Q: The target is a DUF2778 domain-containing protein from Enterobacterales: MAHWTYRQSTGELFRDNKFIERGYSGVLTNKNNPDREQVRGMGPIPRGTWKIGSTGTGNGPLTITLIHIRGNSYARDMSTFRMHGEKRHGTPGFASAGCIIMGPRTRLLVSNDHGALLEVIR

The starting antibody Fv, numbered sequentially along each chain, is: VH: QVQLVESGGGVVQPGRSLRLSCAASGFTLSDSFMHWVRQAPGKGLEWVAVIYGLSNVKSYIESVKGRFTISRDNSKNTLYLQMNSLRVEDTAVYYCALTPVENPGSIDNWGQGTLVTVSS VL: DVVMTQSPLSLAVTLGQPASISCRSTQSLEDYDDGDPVNWFQQRPGQSPRRLIYKVSERDSGVPDRFSGSESGTDFTLKISRVEAEDVGLYYCMQGSQDPYTFGQGTKVEIK

In silico complex, binder last:
């Protein structure tokens, strides 16, 4: 089972320590800011251990549910965290209220590892 | 060139099973979403199921859930639809269809279809 | 489920005149840069469907430029600027934004 890592500060995603893609999580001055992970609706996905869950279409095709396992979620895990794509209409870079934004090939790779862990780090 | 060729259709009685195949060429299944779409005689199009490339992530319309299973064999570049507990309302032409990963939510290539008739 | 409602269901058009087919969704189709909320398909008599338009307004390869697509809110439109004899057939919209993917009822286009 692959091990995934997302770095909050850079938006970089790794699979088994191999760089896959640079995306983002969070919006405005909170985007990719580890010191803002507690801010509901704006900060990046909180540090900790997450699990790659089911894939569906909640935020467009290849929307992947992320399930909190360990770490402080600041009760933000009461809302669904996901990995999904950039919005077609509206301002680019504003698709995330905390979800991880990645391209479709990256999301396909992640979806293939249902049940694998995703470590979110600073 | 992308080609999709369905096979396995036929006439069966209600309650029986059929397995449809879709032989794909001109692309790799792992880079695409594969769908089954059906069209009852004289009726419109109805999406049935999807399987994502390498993953075993699958989705179905409610009316076939638990009866139909979409699957693939990447070594044969072939998509399957196992149809169990067939009903008269499953009678349709079944199309295999393709979405490249770069354009999720679309269907850009269609096979020729294979007719499934469920009747006594 | 998202319901796609086509209008009209049947359209008789004089050769060389424009045609317009509407498709309305019951919900806003939240879409993403790499997603495709609405496709349009043509099905000529006795044939498999063929994609005409993807991503609401992009013409597929080999589709004549007399075909165009547009959107306004939850309304999506396929236009044929000058109908030709070869345009006879069924036209379907499809939303691919949310599972299950759903088609409109189809619009039959004929020459009168």

A: All the structures and binding effects here come from calculation rather than measurement.

Q: The first trial pairs heavy-chain H:F33->K with light-chain L:D31->N. H:F33 rests on the target's L62, and L:D31 holds the target's R88 through a salt bridge and a backbone hydrogen bond. What happens?

A: Predicted affinity falls sharply, and the variant cannot be placed reliably. Putting a charge beside leucine and removing one beside arginine could both hurt, but their effects are not separated. The starting design remains the current lead.

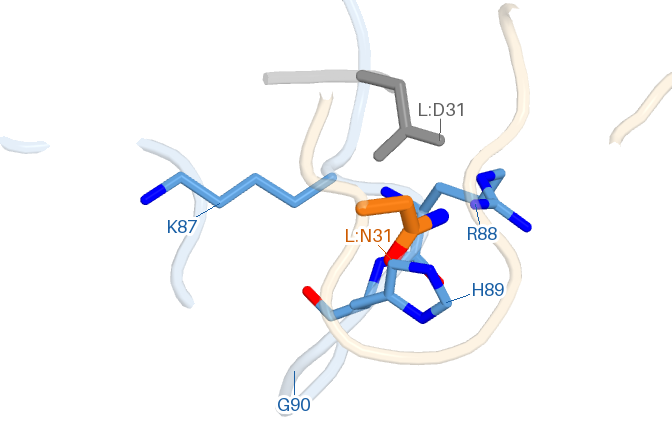
L:D31->N, overlaid on the earlier pose near target K87, R88 and H89, with the old side chain gray, the new one orange and target residues blue. Dashes in these pictures mark polar contacts in a single prediction; the text goes by what most predictions agree on, which may be fewer bonds.

Q: What about H:V101->I with L:D34->F? The valine sits against target P104, R105 and L108, while the aspartate touches P104 and pairs with R107.

A: The calculation disfavors the pair and gives no dependable structure. Isoleucine may crowd the target helix, and phenylalanine cannot keep the salt bridge. Either could be responsible.

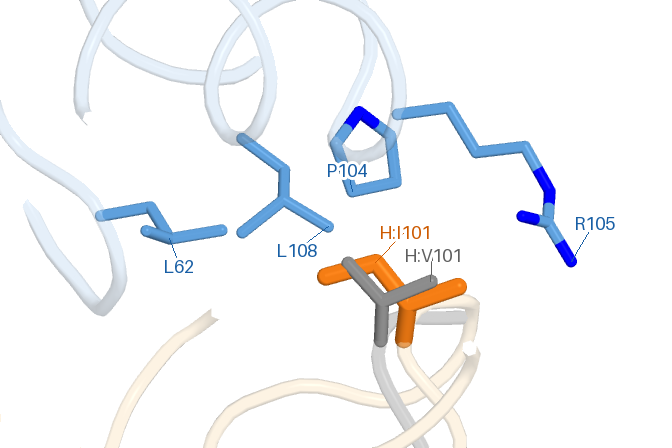
H:V101->I beside target L62, P104, R105 and L108.

Q: And H:V101->P alone, at that same helix contact?

A: Predicted affinity falls. The binding geometry is uncertain, but proline restricts the backbone and may bend the loop away from a surface that valine fits well.

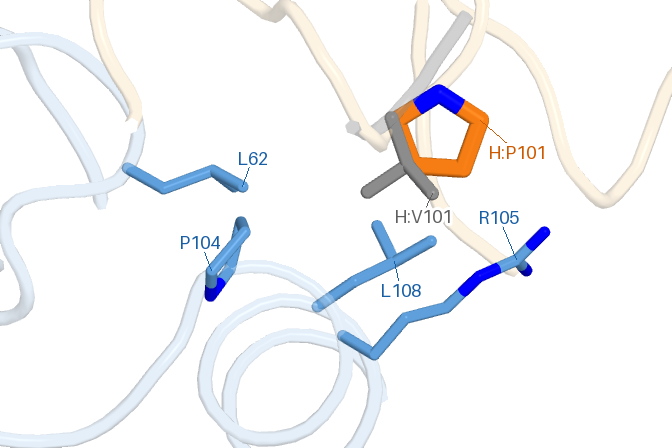
H:V101->P with target L62, P104, R105 and L108.

Q: H:P104 lies against target P61. How does H:P104->R fare?

A: It is disfavored, with no trustworthy placement to inspect. A long, charged side chain is probably a poor substitute for a compact ring at this nonpolar contact.

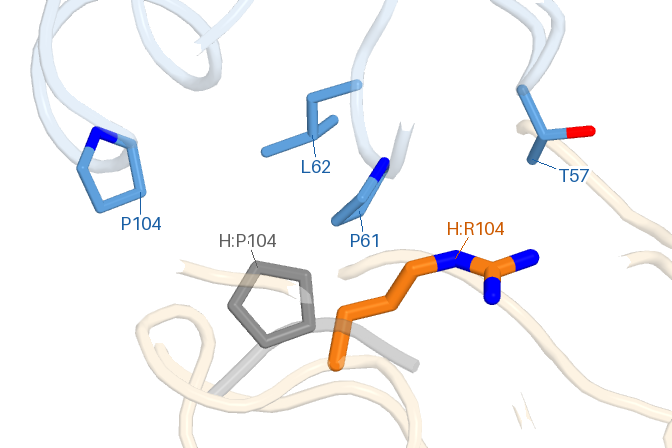
H:P104->R near target T57, P61 and L62.

Q: H:S55 touches target N112 and hydrogen-bonds to it through its own backbone. What does H:S55->Q do?

A: Predicted affinity rises, making this the current lead. The glutamine stays against N112 and bonds to its backbone, while H:L54 gains contact and a backbone hydrogen bond with N112. H:V57 loosens from target T55. The longer polar side chain seems to let the loop engage N112 more fully.

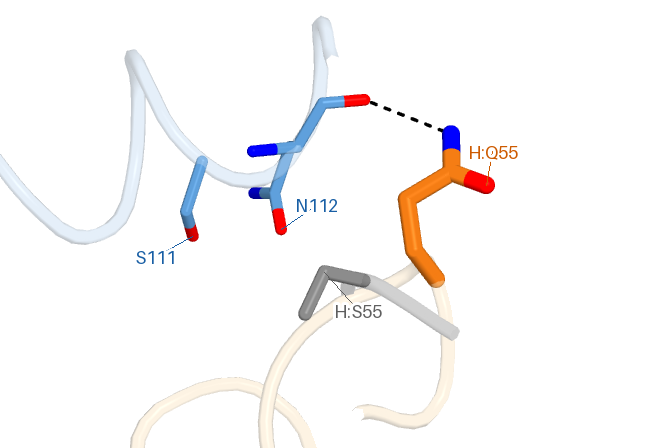
H:S55->Q beside target S111 and N112.

Q: Next is L:L29->Y, where the leucine has no consistent contact with the target.

A: The calculation favors it, so it joins H:Q55 in the current lead. The tyrosine only grazes target R88. Elsewhere, L:D34 and L:Q98 gain hydrogen bonds to the backbones of target E86 and T57, respectively, while L:D31 loses its backbone bond to R88 and L:Y32 leaves target H84. The benefit may come indirectly, from a resettling of the light-chain loops.

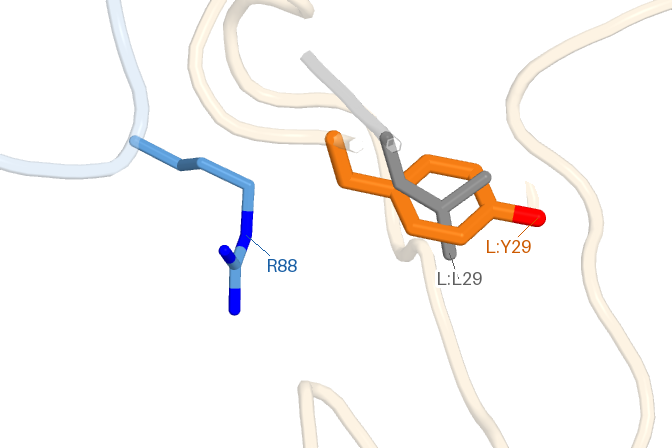
L:L29->Y with target R88.

Q: H:Y52 lies across target T55 and L62. What comes of H:Y52->E?

A: A large fall in predicted affinity, and no reliable model of the complex. Glutamate probably gives up the ring's broad contact while forcing a charge against leucine.

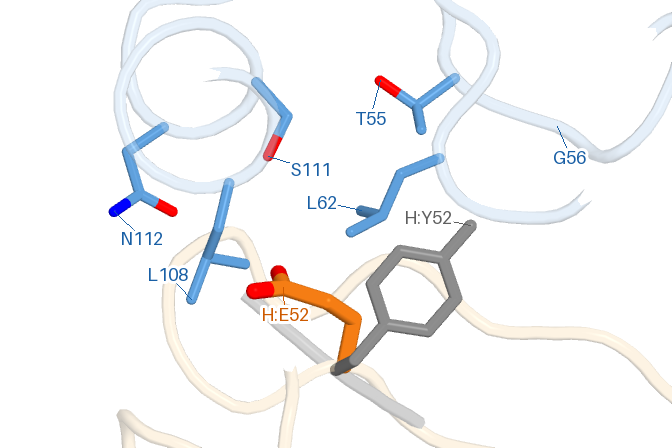
H:Y52->E, overlaid on the earlier pose near target T55, L62 and L108.

Q: Suppose that ring changes by H:Y52->S, together with L:D34->K. The aspartate bonds to the backbone of target E86 and pairs with R107.

A: That combination is disfavored. Serine just brushes target L108, and lysine skims G58, G60 and P61. H:L54 and H:Q55 lose their hydrogen bonds to target N112, although H:N56 picks up contacts with S111 and N112. Both the missing ring and the reversed charge are plausible causes.

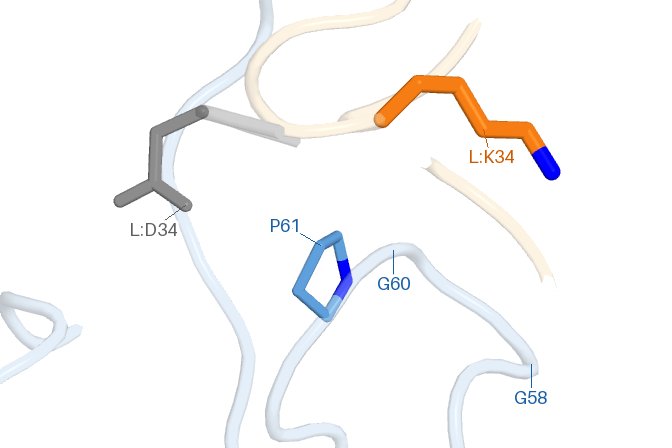
L:D34->K near target G58, G60 and P61, with the old binder overlaid on the new pose.

Q: How about H:Y52->R with L:S97->Q? The tyrosine covers target T55 and L62, and the serine lightly touches T57, G60 and P61.

A: Predicted affinity drops steeply, and the pose is unresolved. Arginine may suit the ring's site poorly, or glutamine may crowd the target loop; this trial cannot apportion the loss.

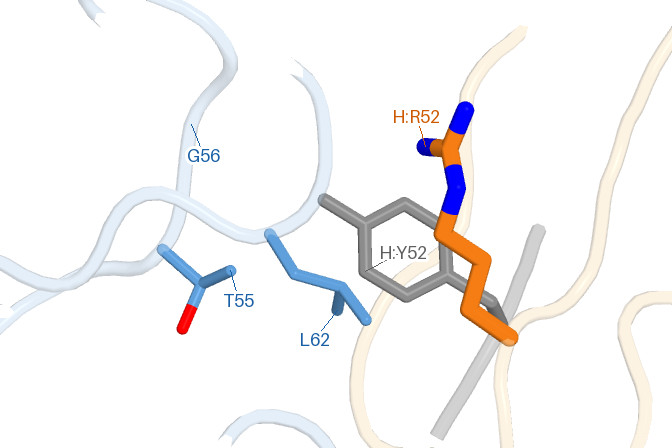
H:Y52->R beside target T55, G56 and L62.

Q: And H:Y52->F, at the same T55 and L62 contact?

A: Predicted affinity is essentially unchanged, and the current lead keeps tyrosine. Phenylalanine preserves both contacts. Alongside the other substitutions here, this suggests that the aromatic ring matters and the hydroxyl is dispensable.

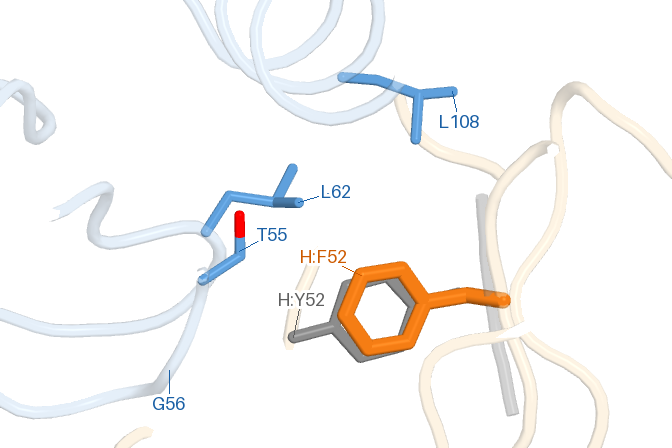
H:Y52->F with target T55, L62 and L108.

Q: The next trial combines H:G105->S and L:D33->T. The glycine grazes target P61, and the aspartate rests against G85 and E86.

A: The calculation has no clear preference, so neither is kept. Serine still only grazes P61. Threonine makes a backbone hydrogen bond with E86 and touches target R88, L:D36 gains a salt bridge to R88, and L:Y32 meets target H84. These added contacts bring no evident net gain.

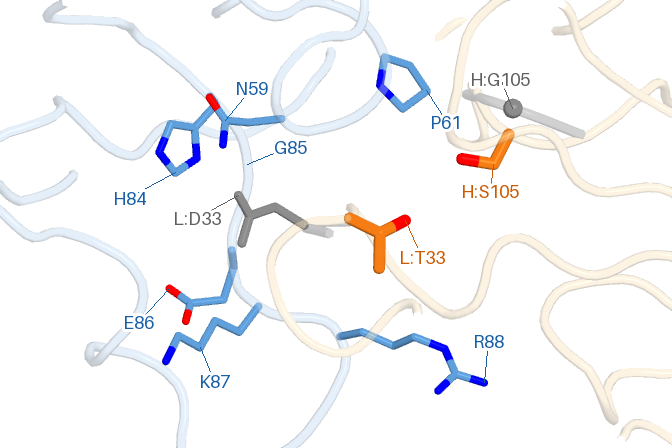
L:D33->T and H:G105->S with target P61, G85, E86 and R88.

Q: L:E30 makes only glancing contact with target K87. What does L:E30->Q do?

A: It leaves predicted affinity about level and is not carried forward. Glutamine has a similarly faint contact with target R88, so the charge at this peripheral position seems to matter little.

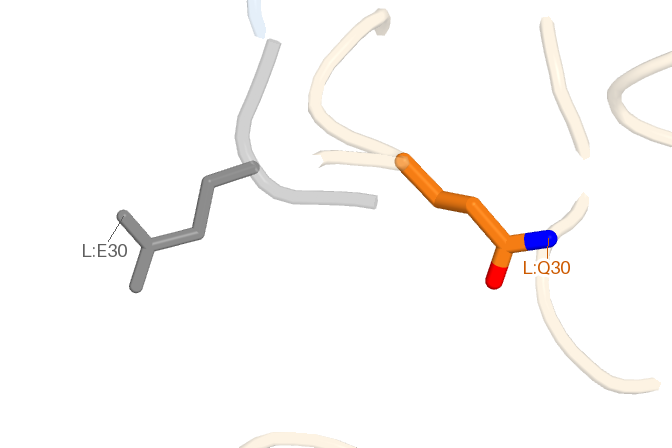
L:E30->Q, with the old binder overlaid on the new pose and no target residue close enough to draw.

Q: L:Q98 hydrogen-bonds to the backbone of target T57. What follows from L:Q98->P?

A: It is strongly disfavored. Proline hardly reaches T57, and L:P37 loses contact with target R88. L:S97 takes up a bond to the T57 backbone and settles against G60 and P61, apparently without compensating. Proline cannot donate a hydrogen bond and may also distort the loop.

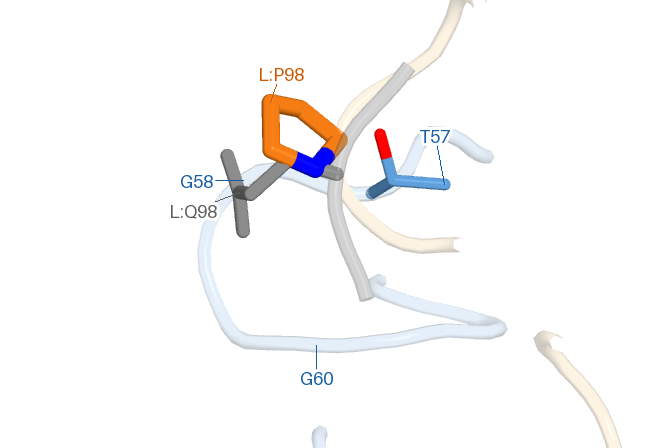
L:Q98->P near target T57, G58 and G60.

Q: H:E102 forms a salt bridge with target R105. What about H:E102->G?

A: Predicted affinity falls a long way. Glycine keeps only marginal contact with target P104 and R105. The salt bridges from H:D31 to R105 and from L:D34 to R107 also disappear, as does the L:D34 backbone bond to E86, while L:E30 gains contact with K87. Losing the charge and loosening the loop may together unsettle the wider interface.

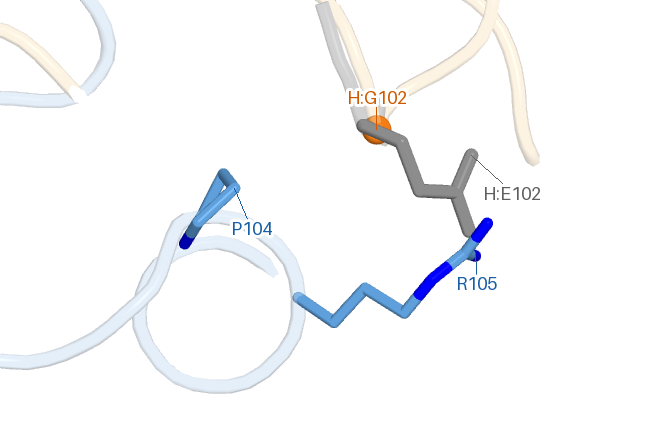
H:E102->G beside target P104 and R105.

Q: Now take H:V57->K with H:D108->E. The valine only brushes target T55, and the aspartate has no regular target contact.

A: Predicted affinity rises, and both mutations enter the current lead. Lysine lies along target T55 and S111 and hydrogen-bonds to target H114, while H:E108 still has no lasting contact. Lysine's reach and polar tip offer a plausible explanation, but neither mutation is tested alone, so the gain belongs to the pair.

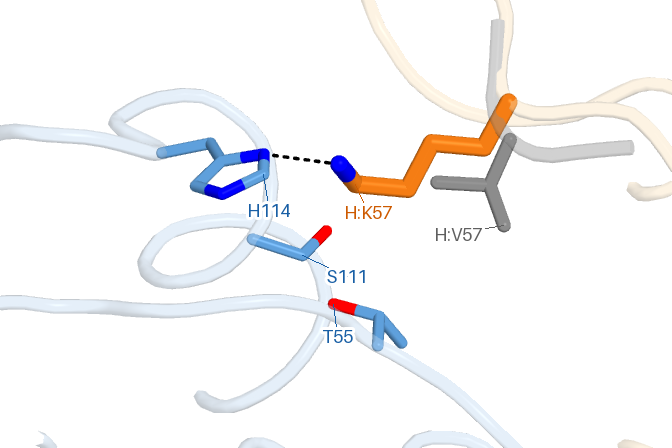
H:V57->K with target T55, S111 and H114.

Q: H:F33 rests on target L62. How does H:F33->L compare?

A: The calculation disfavors it. Leucine makes no stable target contact, although H:P104 now meets L62. Being hydrophobic is apparently not enough here; the ring's size and shape probably matter.

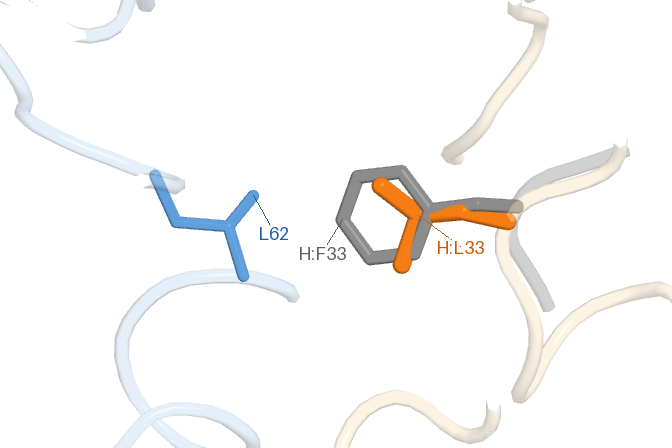
H:F33->L near target L62.

Q: And H:P100->T, where the proline has no persistent target contact?

A: Predicted affinity holds about steady, and the current lead stays as it is. Threonine does not engage the target either, and the loop seems to tolerate the swap.

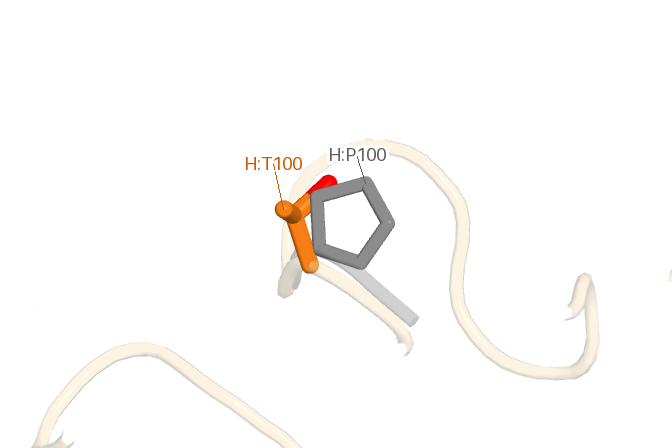
H:P100->T, with no target residue close enough to draw.

Q: Which design comes out best overall?

A: The one carrying H:S55->Q, L:L29->Y, H:V57->K and H:D108->E. The calculation favors it by a wide margin over the start, with moderate confidence in its interface. Its sequence is: VH: QVQLVESGGGVVQPGRSLRLSCAASGFTLSDSFMHWVRQAPGKGLEWVAVIYGLQNKKSYIESVKGRFTISRDNSKNTLYLQMNSLRVEDTAVYYCALTPVENPGSIENWGQGTLVTVSS VL: DVVMTQSPLSLAVTLGQPASISCRSTQSYEDYDDGDPVNWFQQRPGQSPRRLIYKVSERDSGVPDRFSGSESGTDFTLKISRVEAEDVGLYYCMQGSQDPYTFGQGTKVEIK

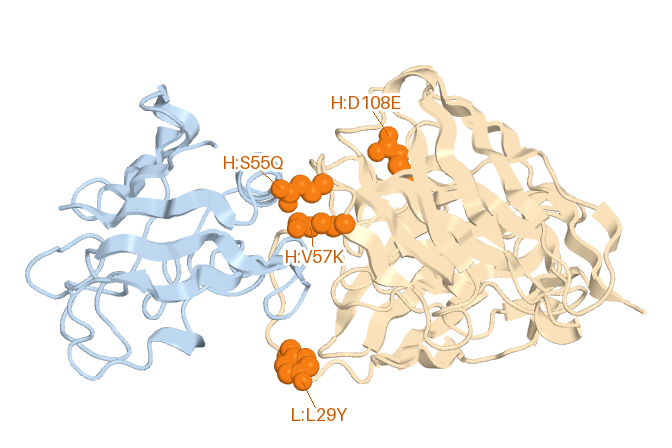
The whole final complex, with the target pale blue, the binder pale orange and side chains that differ from the start as orange spheres.

Q: What does this target want from a binder?

A: The predictions favor a closely fitted nonpolar patch, with aromatic rings at H:F33 and H:Y52 against target L62. Phenylalanine serves about as well as tyrosine at the latter position. Beside them, compact H:V101 meets target P104, R105 and L108, and H:P104 meets target P61.

They also favor acidic side chains facing the target's arginines: H:E102 and H:D31 at R105, L:D34 at R107, and L:E71 at R88, where L:P37 also rests. Of these, only H:E102 is tested by a mutation on its own. Long polar side chains supply hydrogen bonds, with H:Q55 reaching the backbone of target N112, L:Q98 that of T57, and H:K57 reaching target H114. Tyrosine is preferred to leucine at L:29, probably for an indirect reason.

The predictions argue against replacing the aromatic rings with smaller or charged groups, stripping the side chain from H:E102, putting arginine at H:P104, or introducing proline at H:V101 or L:Q98.